Designing a minibinder against phosphopantetheine adenylyltransferase

The surface this binder covers on phosphopantetheine adenylyltransferase consists of an exposed strand, with hydrophobic side chains along it and charged helices and loops on either side. The 66-residue binder lays a strand of its own against that edge. Every structure and every effect on binding described here is computed rather than measured.

Target: MFRKVVIGGTFNMIHRGHKRILETGLQLAKSAIIGLTSDDFASRFRVEKVIPYEKRRENLEKFLRSIGKPYEIVEIMDSYGIATVDPEIDCIVVSEETLLRAEEINAIRFKKGLEKLTIVVVPILLAEDGKPISADRINSGEIDMEGRVLKR

Starting binder: MSIREKFEAMKKELREVFIRHGVEEEDDDDFALIKKPSGKLKIIFKSDKYEEVPEWIEVVKKYLGL

Predicted starting complex, target first:
């Protein structure tokens, strides 16, 4: 069991895919530190509107409390955040789309003399129609937060 | 080939390996790949019996270049 897992994200709308990543991390670790993106950083590469940080944090805490493991949420202004500085972190959870980011974090940690993280890759969950569950598809009304296809 | 396409191809080939070793088909939809600091690979599936099947290691190396 890992000491502390780091998980980063915007968590604009917490869907089944986000829940899988968080649950996997806390099944493997004693505690989690969640890097929650600032409003400015979160909006740089997104077309959809980002819910305010405070609301995203509130929604995330509601879900994390249901898991029942110790956690801390920290605001991050980039994709590396606390993951490149905290020596107590020994694990990172990513998807296949963010695997390269985890390798970059480990390169930075190695250069700083920090222990490399164990990388856990959780595959992206697919909706009922075989396409990825994503916030864009939920916001457009194509699917719900569980990945069920909605009538349109 | 994108990383997503590599993962899908890898999943298909891993499924074939696991079926040959008695894994039921419905068990392959929920796995995690672990890369340790040493570079050593582990796979978590609903059962840990896959750690004893070295064929999956070669499949992962083939698609991800680990």

Each trial makes substitutions in the best binder so far, the incumbent, and is judged against it.

In the binder's first helix, Arg4 forms a salt bridge with the target's Glu96 and touches Pro132, while Phe7 rests on Glu96 and Val121. Binder loop residue Pro37 lies against the target's Lys116, Leu117 and Thr118. Do Arg4Leu, Phe7Asp and Pro37Arg compromise recognition?

Result: Yes, predicted recognition is severely compromised, with no reliable placement of the binder. Putting aspartate beside a glutamate and a valine is a plausible cause, though these substitutions cannot be separated.

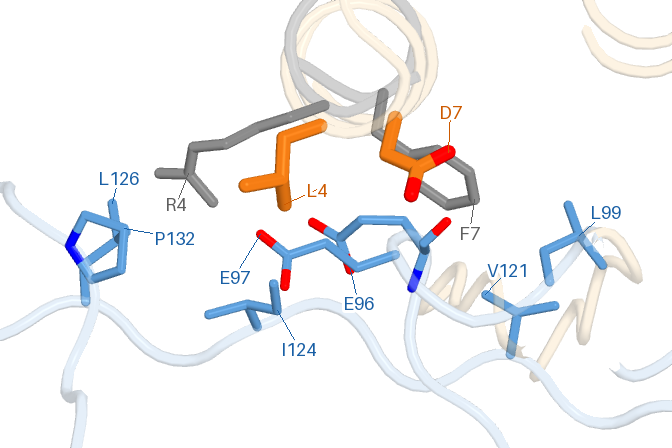
Arg4Leu and Phe7Asp are overlaid on the earlier pose near target Glu96, Val121 and Pro132, with old side chains gray, new ones orange and target residues blue. The close-ups each come from a single predicted structure, whose polar contacts are dashed; the text goes by what most predictions agree on, which may be fewer bonds.

Binder loop residues Asp28 and Lys46, and Ile43 in the second strand, make no lasting contact with the target. Should Asp28Leu, Ile43Leu and Lys46Pro be avoided?

Result: No, they greatly boost predicted binding and are carried forward. Pro46 meets the target's Thr24, binder Lys11 gains a hydrogen bond to the target's Ile124 backbone, and binder Asp30 settles against the target's Arg20. Proline may stiffen the loop, but the leucines, although still without steady contacts, could also contribute.

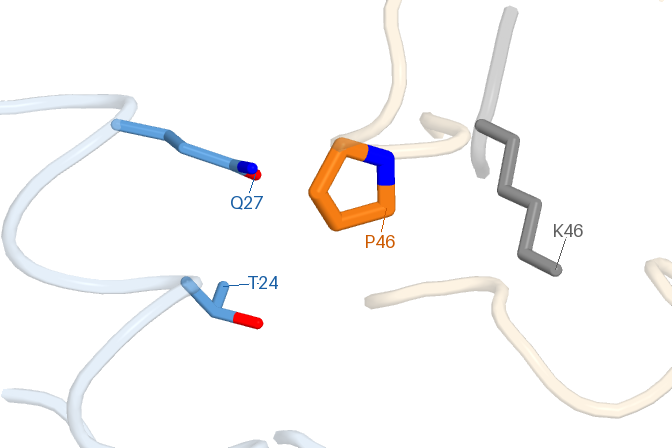
Lys46Pro is shown in superimposed designs beside target Thr24 and Gln27.

Binder Phe7 now covers the target's Glu96, Val121 and Pro123, and first-strand Leu33 makes a backbone hydrogen bond with Val121. How would Phe7Leu and Leu33Gln change engagement?

Result: Modelled engagement weakens sharply, and no dependable pose emerges. Glutamine retains the backbone groups needed for pairing, so the cost may lie in a polar side chain there, in the lost aromatic ring, or both.

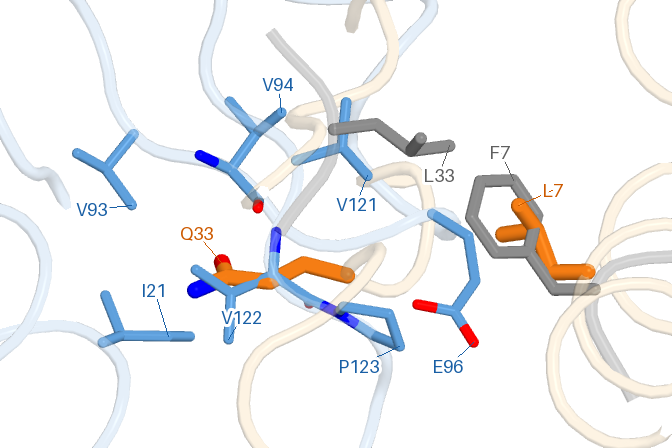
Phe7Leu and Leu33Gln are overlaid on the earlier pose near target Glu96, Val121 and Pro123.

In the binder's loops, Asp30 forms a salt bridge with the target's Arg20, Phe31 sits on Pro123, and Ser47 grazes Gln27. Do Asp30Ser, Phe31Met and Ser47Asp help or hurt?

Result: They hurt predicted binding badly. Ser30 and Met31 only brush their former partners, and Asp47 has no steady contact. Losing both a charge pair and a ring stacked against proline probably loosens the loop's hold.

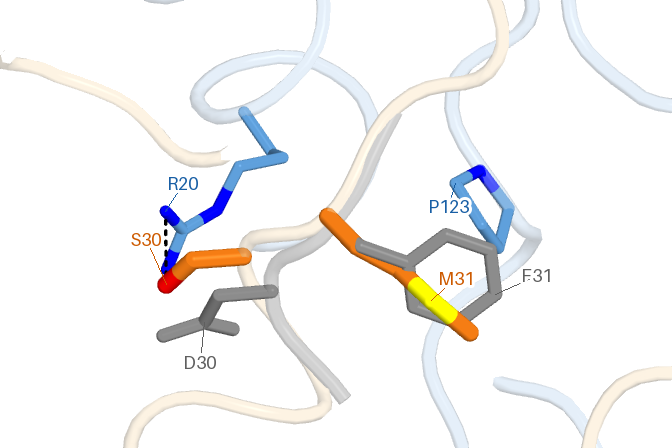
Asp30Ser and Phe31Met are shown with target Arg20 and Pro123.

Binder Phe7 touches the target's Glu96, Val121 and Pro123, while Pro37 spans Lys116 to Thr118. Is the interaction likely to be reinforced by Phe7Leu and Pro37Glu?

Result: No, it is predicted to be heavily undermined. Leu7 keeps only the target's Glu96, and Glu37 only Lys116, without a salt bridge. Both rings seem to supply packing that their replacements cannot.

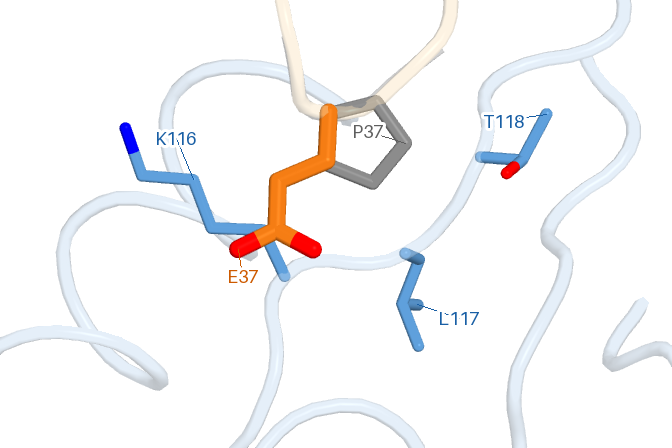
Pro37Glu is shown with target Lys116, Leu117 and Thr118.

Lys36, in the binder's first strand, just reaches the target's Thr118. What does Lys36Gln do to binding?

Result: It leaves predicted binding about the same, and the incumbent stays. Gln36 skims Thr118 too, so this charge appears dispensable. Binder Asp30 loses some packing on the target's Arg20, at no evident cost.

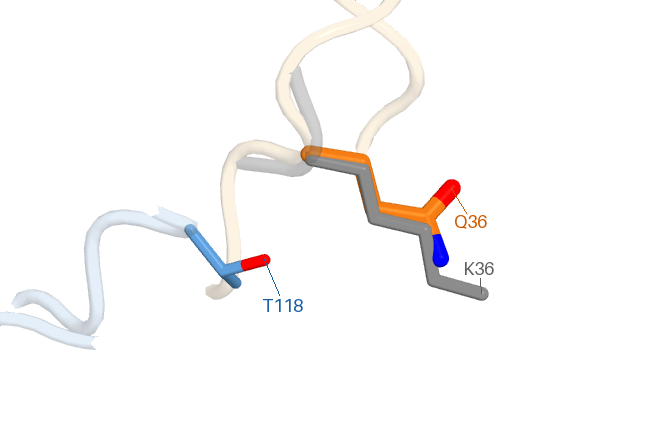
Lys36Gln is shown beside target Thr118.

Binder Asp30 pairs with the target's Arg20. In the first strand, Ile34 lightly touches the target's Thr118 to Val120, while Lys35 makes a salt bridge to Glu103 and a backbone hydrogen bond to Ile119. Do Asp30Leu, Ile34Leu and Lys35Asn compromise recognition?

Result: Yes, predicted recognition suffers greatly, and the binder cannot be placed with confidence. The charged partners of Arg20 and Glu103 disappear together, and leucine and asparagine generally favor strands less than the residues they replace. Either effect could matter.

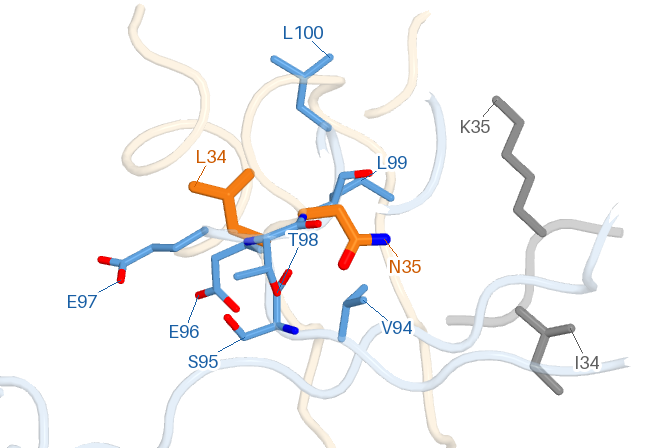
Lys35Asn and Ile34Leu are overlaid on the earlier pose near target Glu96, Leu99 and Leu100.

In the incumbent, binder Arg4 pairs with the target's Glu97 and touches Pro132, while Ser47 grazes Gln27. Should Arg4Leu and Ser47Asp be avoided?

Result: No, they boost predicted binding, and both are kept. Leu4 lies against the target's Glu96 and Glu97, binder Phe7 gains the target's Leu99, and Asp47 still only grazes Gln27. The helix may seat better, though neither substitution is isolated. Both appeared earlier in losing combinations, so a group's outcome need not describe each member.

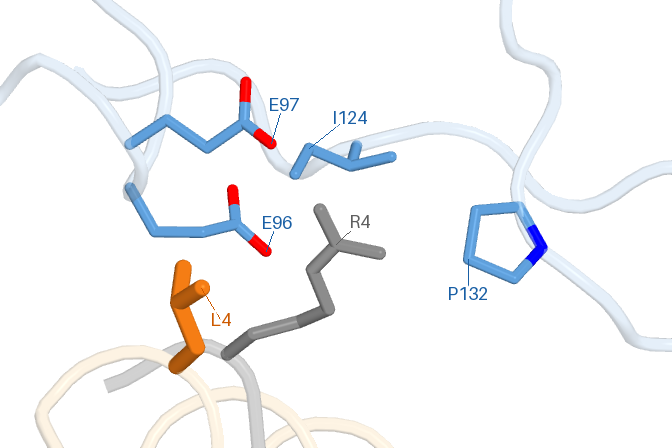
Arg4Leu is shown with target Glu96, Glu97, Ile124 and Pro132.

Binder Ile3, in the first helix, brushes the target's Glu96, Leu4 contacts Glu96 and Glu97, and Pro37 covers Lys116 to Thr118. How would Ile3Thr, Leu4Phe and Pro37Lys change engagement?

Result: Computed engagement is much weaker. Thr3 still brushes Glu96, but Phe4 shifts to the target's Ile124 and Pro132. Lys37 gains a salt bridge to the target's Glu115 while giving up Leu117 and Thr118. The new charge pair apparently cannot offset the disturbed packing.

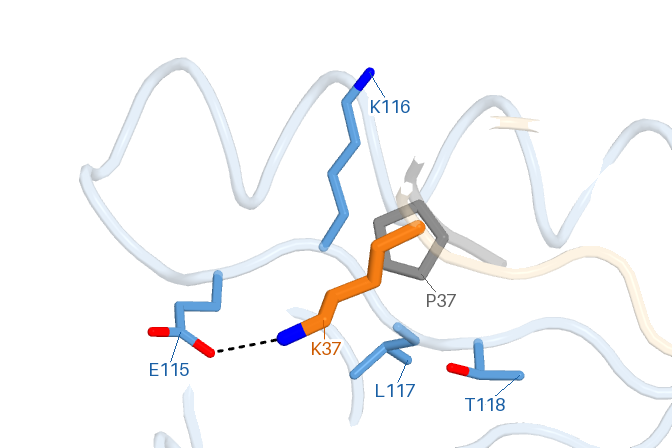
Pro37Lys is shown with target Glu115, Lys116, Leu117 and Thr118.

Ile19, in the binder's first helix, has no steady contact with the target. Does Ile19Lys help or hurt?

Result: Neither, in the prediction, and it is not kept. Lys19 also stays clear of the target, which probably explains why a charge is tolerated.

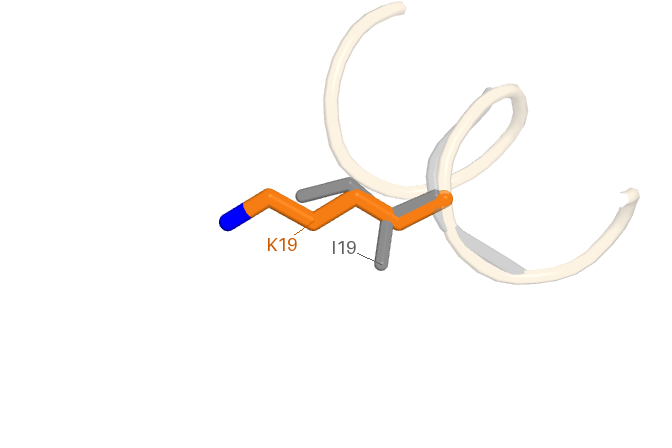
Ile19Lys is shown with no target residue close enough to draw.

Binder Phe7 rests on the target's Glu96, Leu99 and Val121. Lys11, on the same helix, pairs with Glu96, touches Pro123 and hydrogen-bonds to the Ile124 backbone, while Pro37 covers Lys116 to Thr118. Are Phe7Tyr, Lys11Ser and Pro37Ser likely to reinforce the interaction?

Result: No, the modelled interaction is greatly undermined. Tyr7 trades Leu99 and Val121 for Ile124, Ser11 scarcely reaches Ile124, and Ser37 keeps only Lys116. Binder Asp30 also loses its salt bridge to the target's Arg20, despite new backbone hydrogen bonds nearby. Serine is probably too short to replace lysine, and tyrosine's hydroxyl may suit the hydrophobic patch poorly.

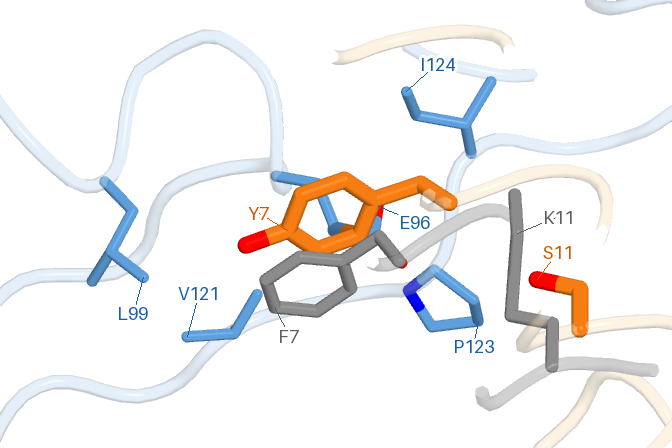
Phe7Tyr and Lys11Ser are shown with target Glu96, Leu99, Val121, Pro123 and Ile124.

Binder Asp30 and Phe31 hold the target's Arg20 and Pro123, and second-strand Ile44 leans on the target's Leu28. What do Asp30Val, Phe31His and Ile44Arg do to binding?

Result: They severely impair predicted binding. All the new side chains make only glancing contacts, and binder Lys11 loses its bonds to the target's Glu96 and Ile124. The chemistry looks mismatched: valine cannot pair with arginine, and more polar residues now face proline and leucine.

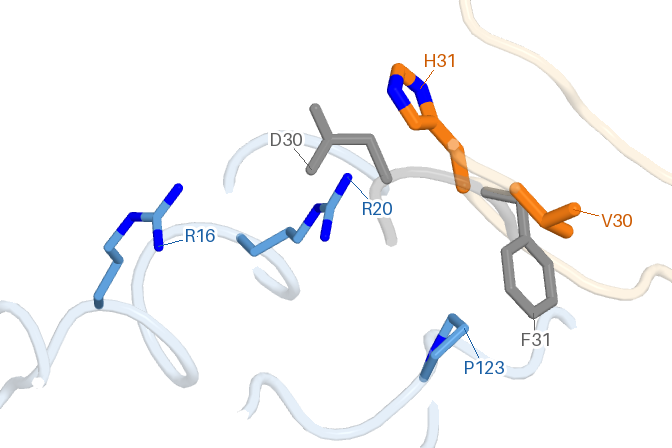
Phe31His and Asp30Val are shown with target Arg16, Arg20 and Pro123.

In that same binder loop, Asp29 skims the target's Leu125, Asp30 pairs with Arg20, and Phe31 sits on Pro123. Do Asp29Gln, Asp30Tyr and Phe31Leu compromise recognition?

Result: Yes, predicted recognition is plainly compromised. Gln29 hydrogen-bonds to the target's Ile124 backbone and Tyr30 to Glu96, and both touch Pro123, which Leu31 only grazes. Yet the Arg20 salt bridge is gone, binder Lys11 lets go of Ile124, and binder Ile44 leaves the target's Leu28. The new contacts seem to displace better ones.

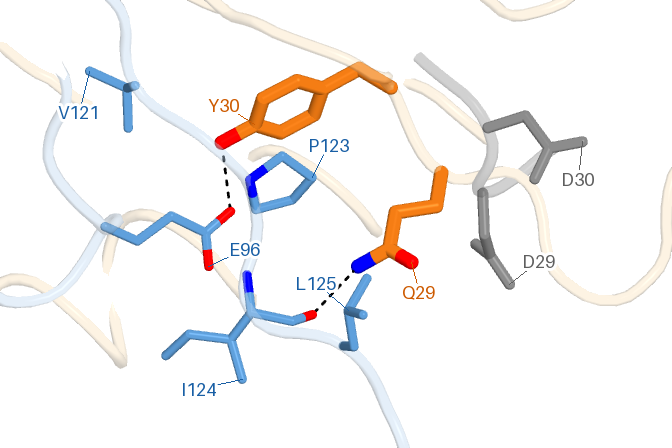
Asp30Tyr and Asp29Gln are shown in superimposed designs near target Glu96, Pro123, Ile124 and Leu125.

Neither Glu8 in the binder's first helix nor its loop residue Phe45 contacts the target steadily. Should Glu8Lys and Phe45Leu be avoided?

Result: Yes, as a pair they lower predicted binding. Neither replacement gains a steady contact, so the contacts do not explain the drop; an effect on the binder's own fold is possible.

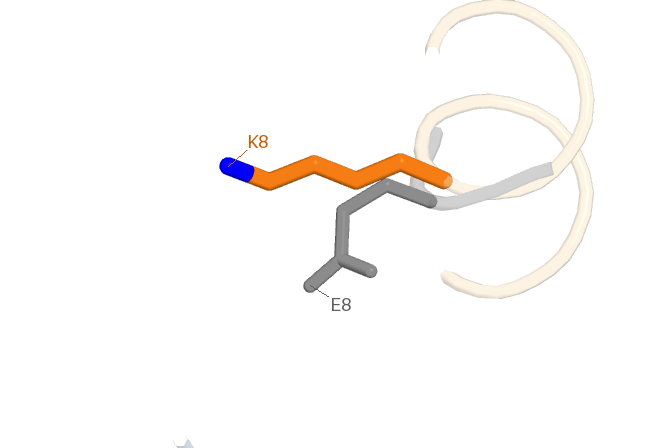
Glu8Lys is shown with no target residue close enough to draw.

Binder Phe31 sits on the target's Pro123, Ile34 skims Thr118 to Val120, and Pro37 covers Lys116 to Thr118. How would Phe31Met, Ile34His and Pro37Glu change engagement?

Result: Predicted engagement falls steeply, leaving no trustworthy pose. Removing the rings that flank the pairing strand, while altering the strand itself, may leave too little to position it.

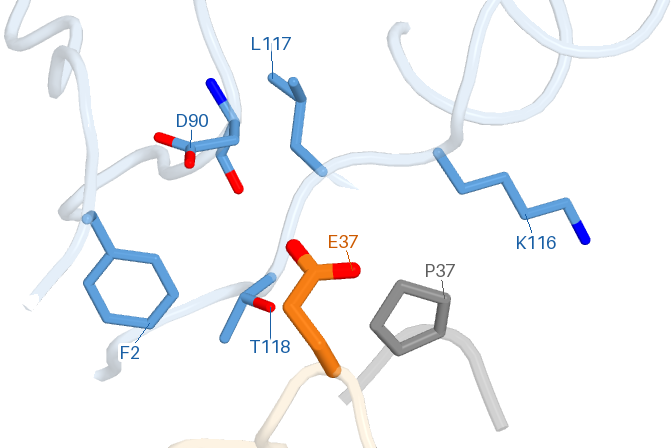
Pro37Glu is overlaid on the earlier pose near target Lys116, Leu117 and Thr118.

Binder Lys36 grazes the target's Thr118, Pro46 now only brushes Arg20 and Gln27, and Asp47 skims Gln27. Do Lys36Gln, Pro46Gly and Asp47Leu help or hurt?

Result: They hurt predicted binding. Gln36 still grazes Thr118, but Gly46 and Leu47 have no steady contacts, and binder Pro37 slips off the target's Leu117. Since Lys36Gln alone was neutral, the loop substitutions are the likelier cause, perhaps through added flexibility or a lost polar partner for Gln27.

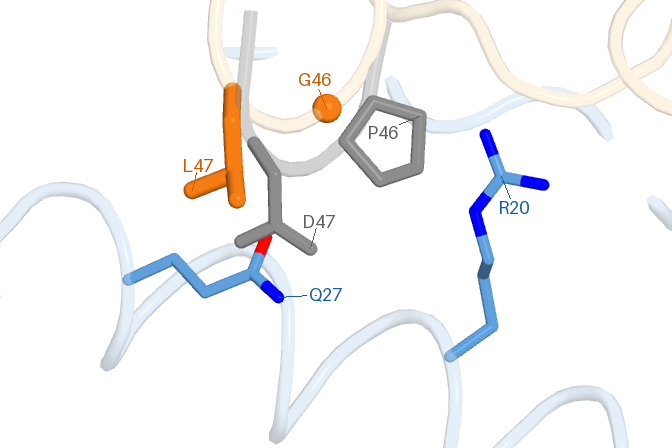
Asp47Leu and Pro46Gly are shown with target Arg20 and Gln27.

Binder loop residue Val53 makes no lasting contact with the target. Is Val53Lys likely to reinforce the interaction?

Result: Yes, the predicted interaction is plainly reinforced, and the substitution is kept. Lys53 has no steady contact either, so direct contacts do not account for the gain. Lysine may simply suit this loop better than a hydrophobic residue.

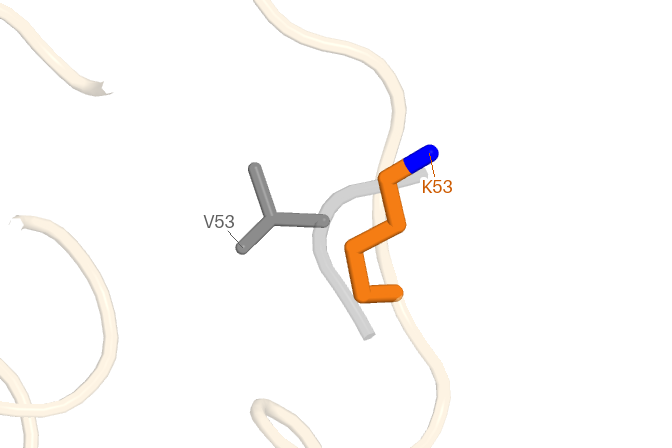
Val53Lys is shown with no target residue close enough to draw.

This incumbent is the best design overall, carrying Arg4Leu, Asp28Leu, Ile43Leu, Lys46Pro, Ser47Asp and Val53Lys. It is predicted to bind far better than the starting binder, with a confidently modelled interface in which Asp47 now hydrogen-bonds to the target's Gln27.

Final binder: MSILEKFEAMKKELREVFIRHGVEEEDLDDFALIKKPSGKLKLIFPDDKYEEKPEWIEVVKKYLGL

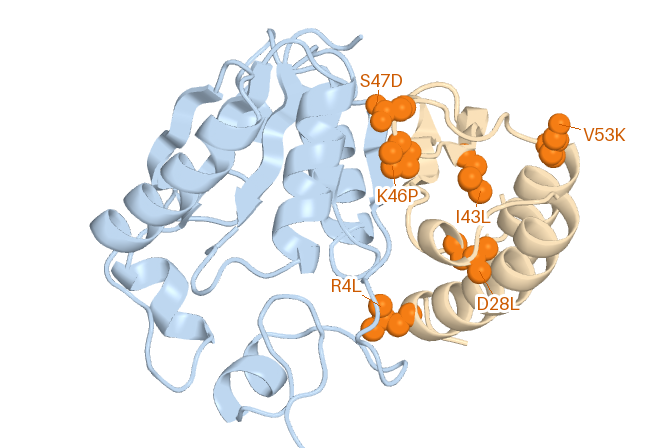
The final complex shows the target in pale blue, the binder in pale orange and side chains that differ from the start as orange spheres.

What does this target want from a binder? The predictions favor a strand whose backbone, at binder positions 33 and 35, pairs with the target's Val121 and Ile119. Around it they favor nonpolar packing: Phe7 on the target's Leu99 and Val121, Phe31 on Pro123, Pro37 on Lys116 to Thr118, Ile44 on Leu28, and Leu4 along Glu96 and Glu97. They also favor complementary charges, with binder Lys11 facing the target's Glu96, Asp30 facing Arg20 and Lys35 facing Glu103, and a loop bearing Pro46 and Asp47 beside the target's Gln27.

The predictions disfavor replacing the rings at binder positions 7, 31 and 37, even with hydrophobic chains at 7 and 31, and removing those charge pairs, although such changes were only tried in groups. New polar bonds did not rescue designs that gave up established contacts, and positions away from the interface can still move the prediction in either direction.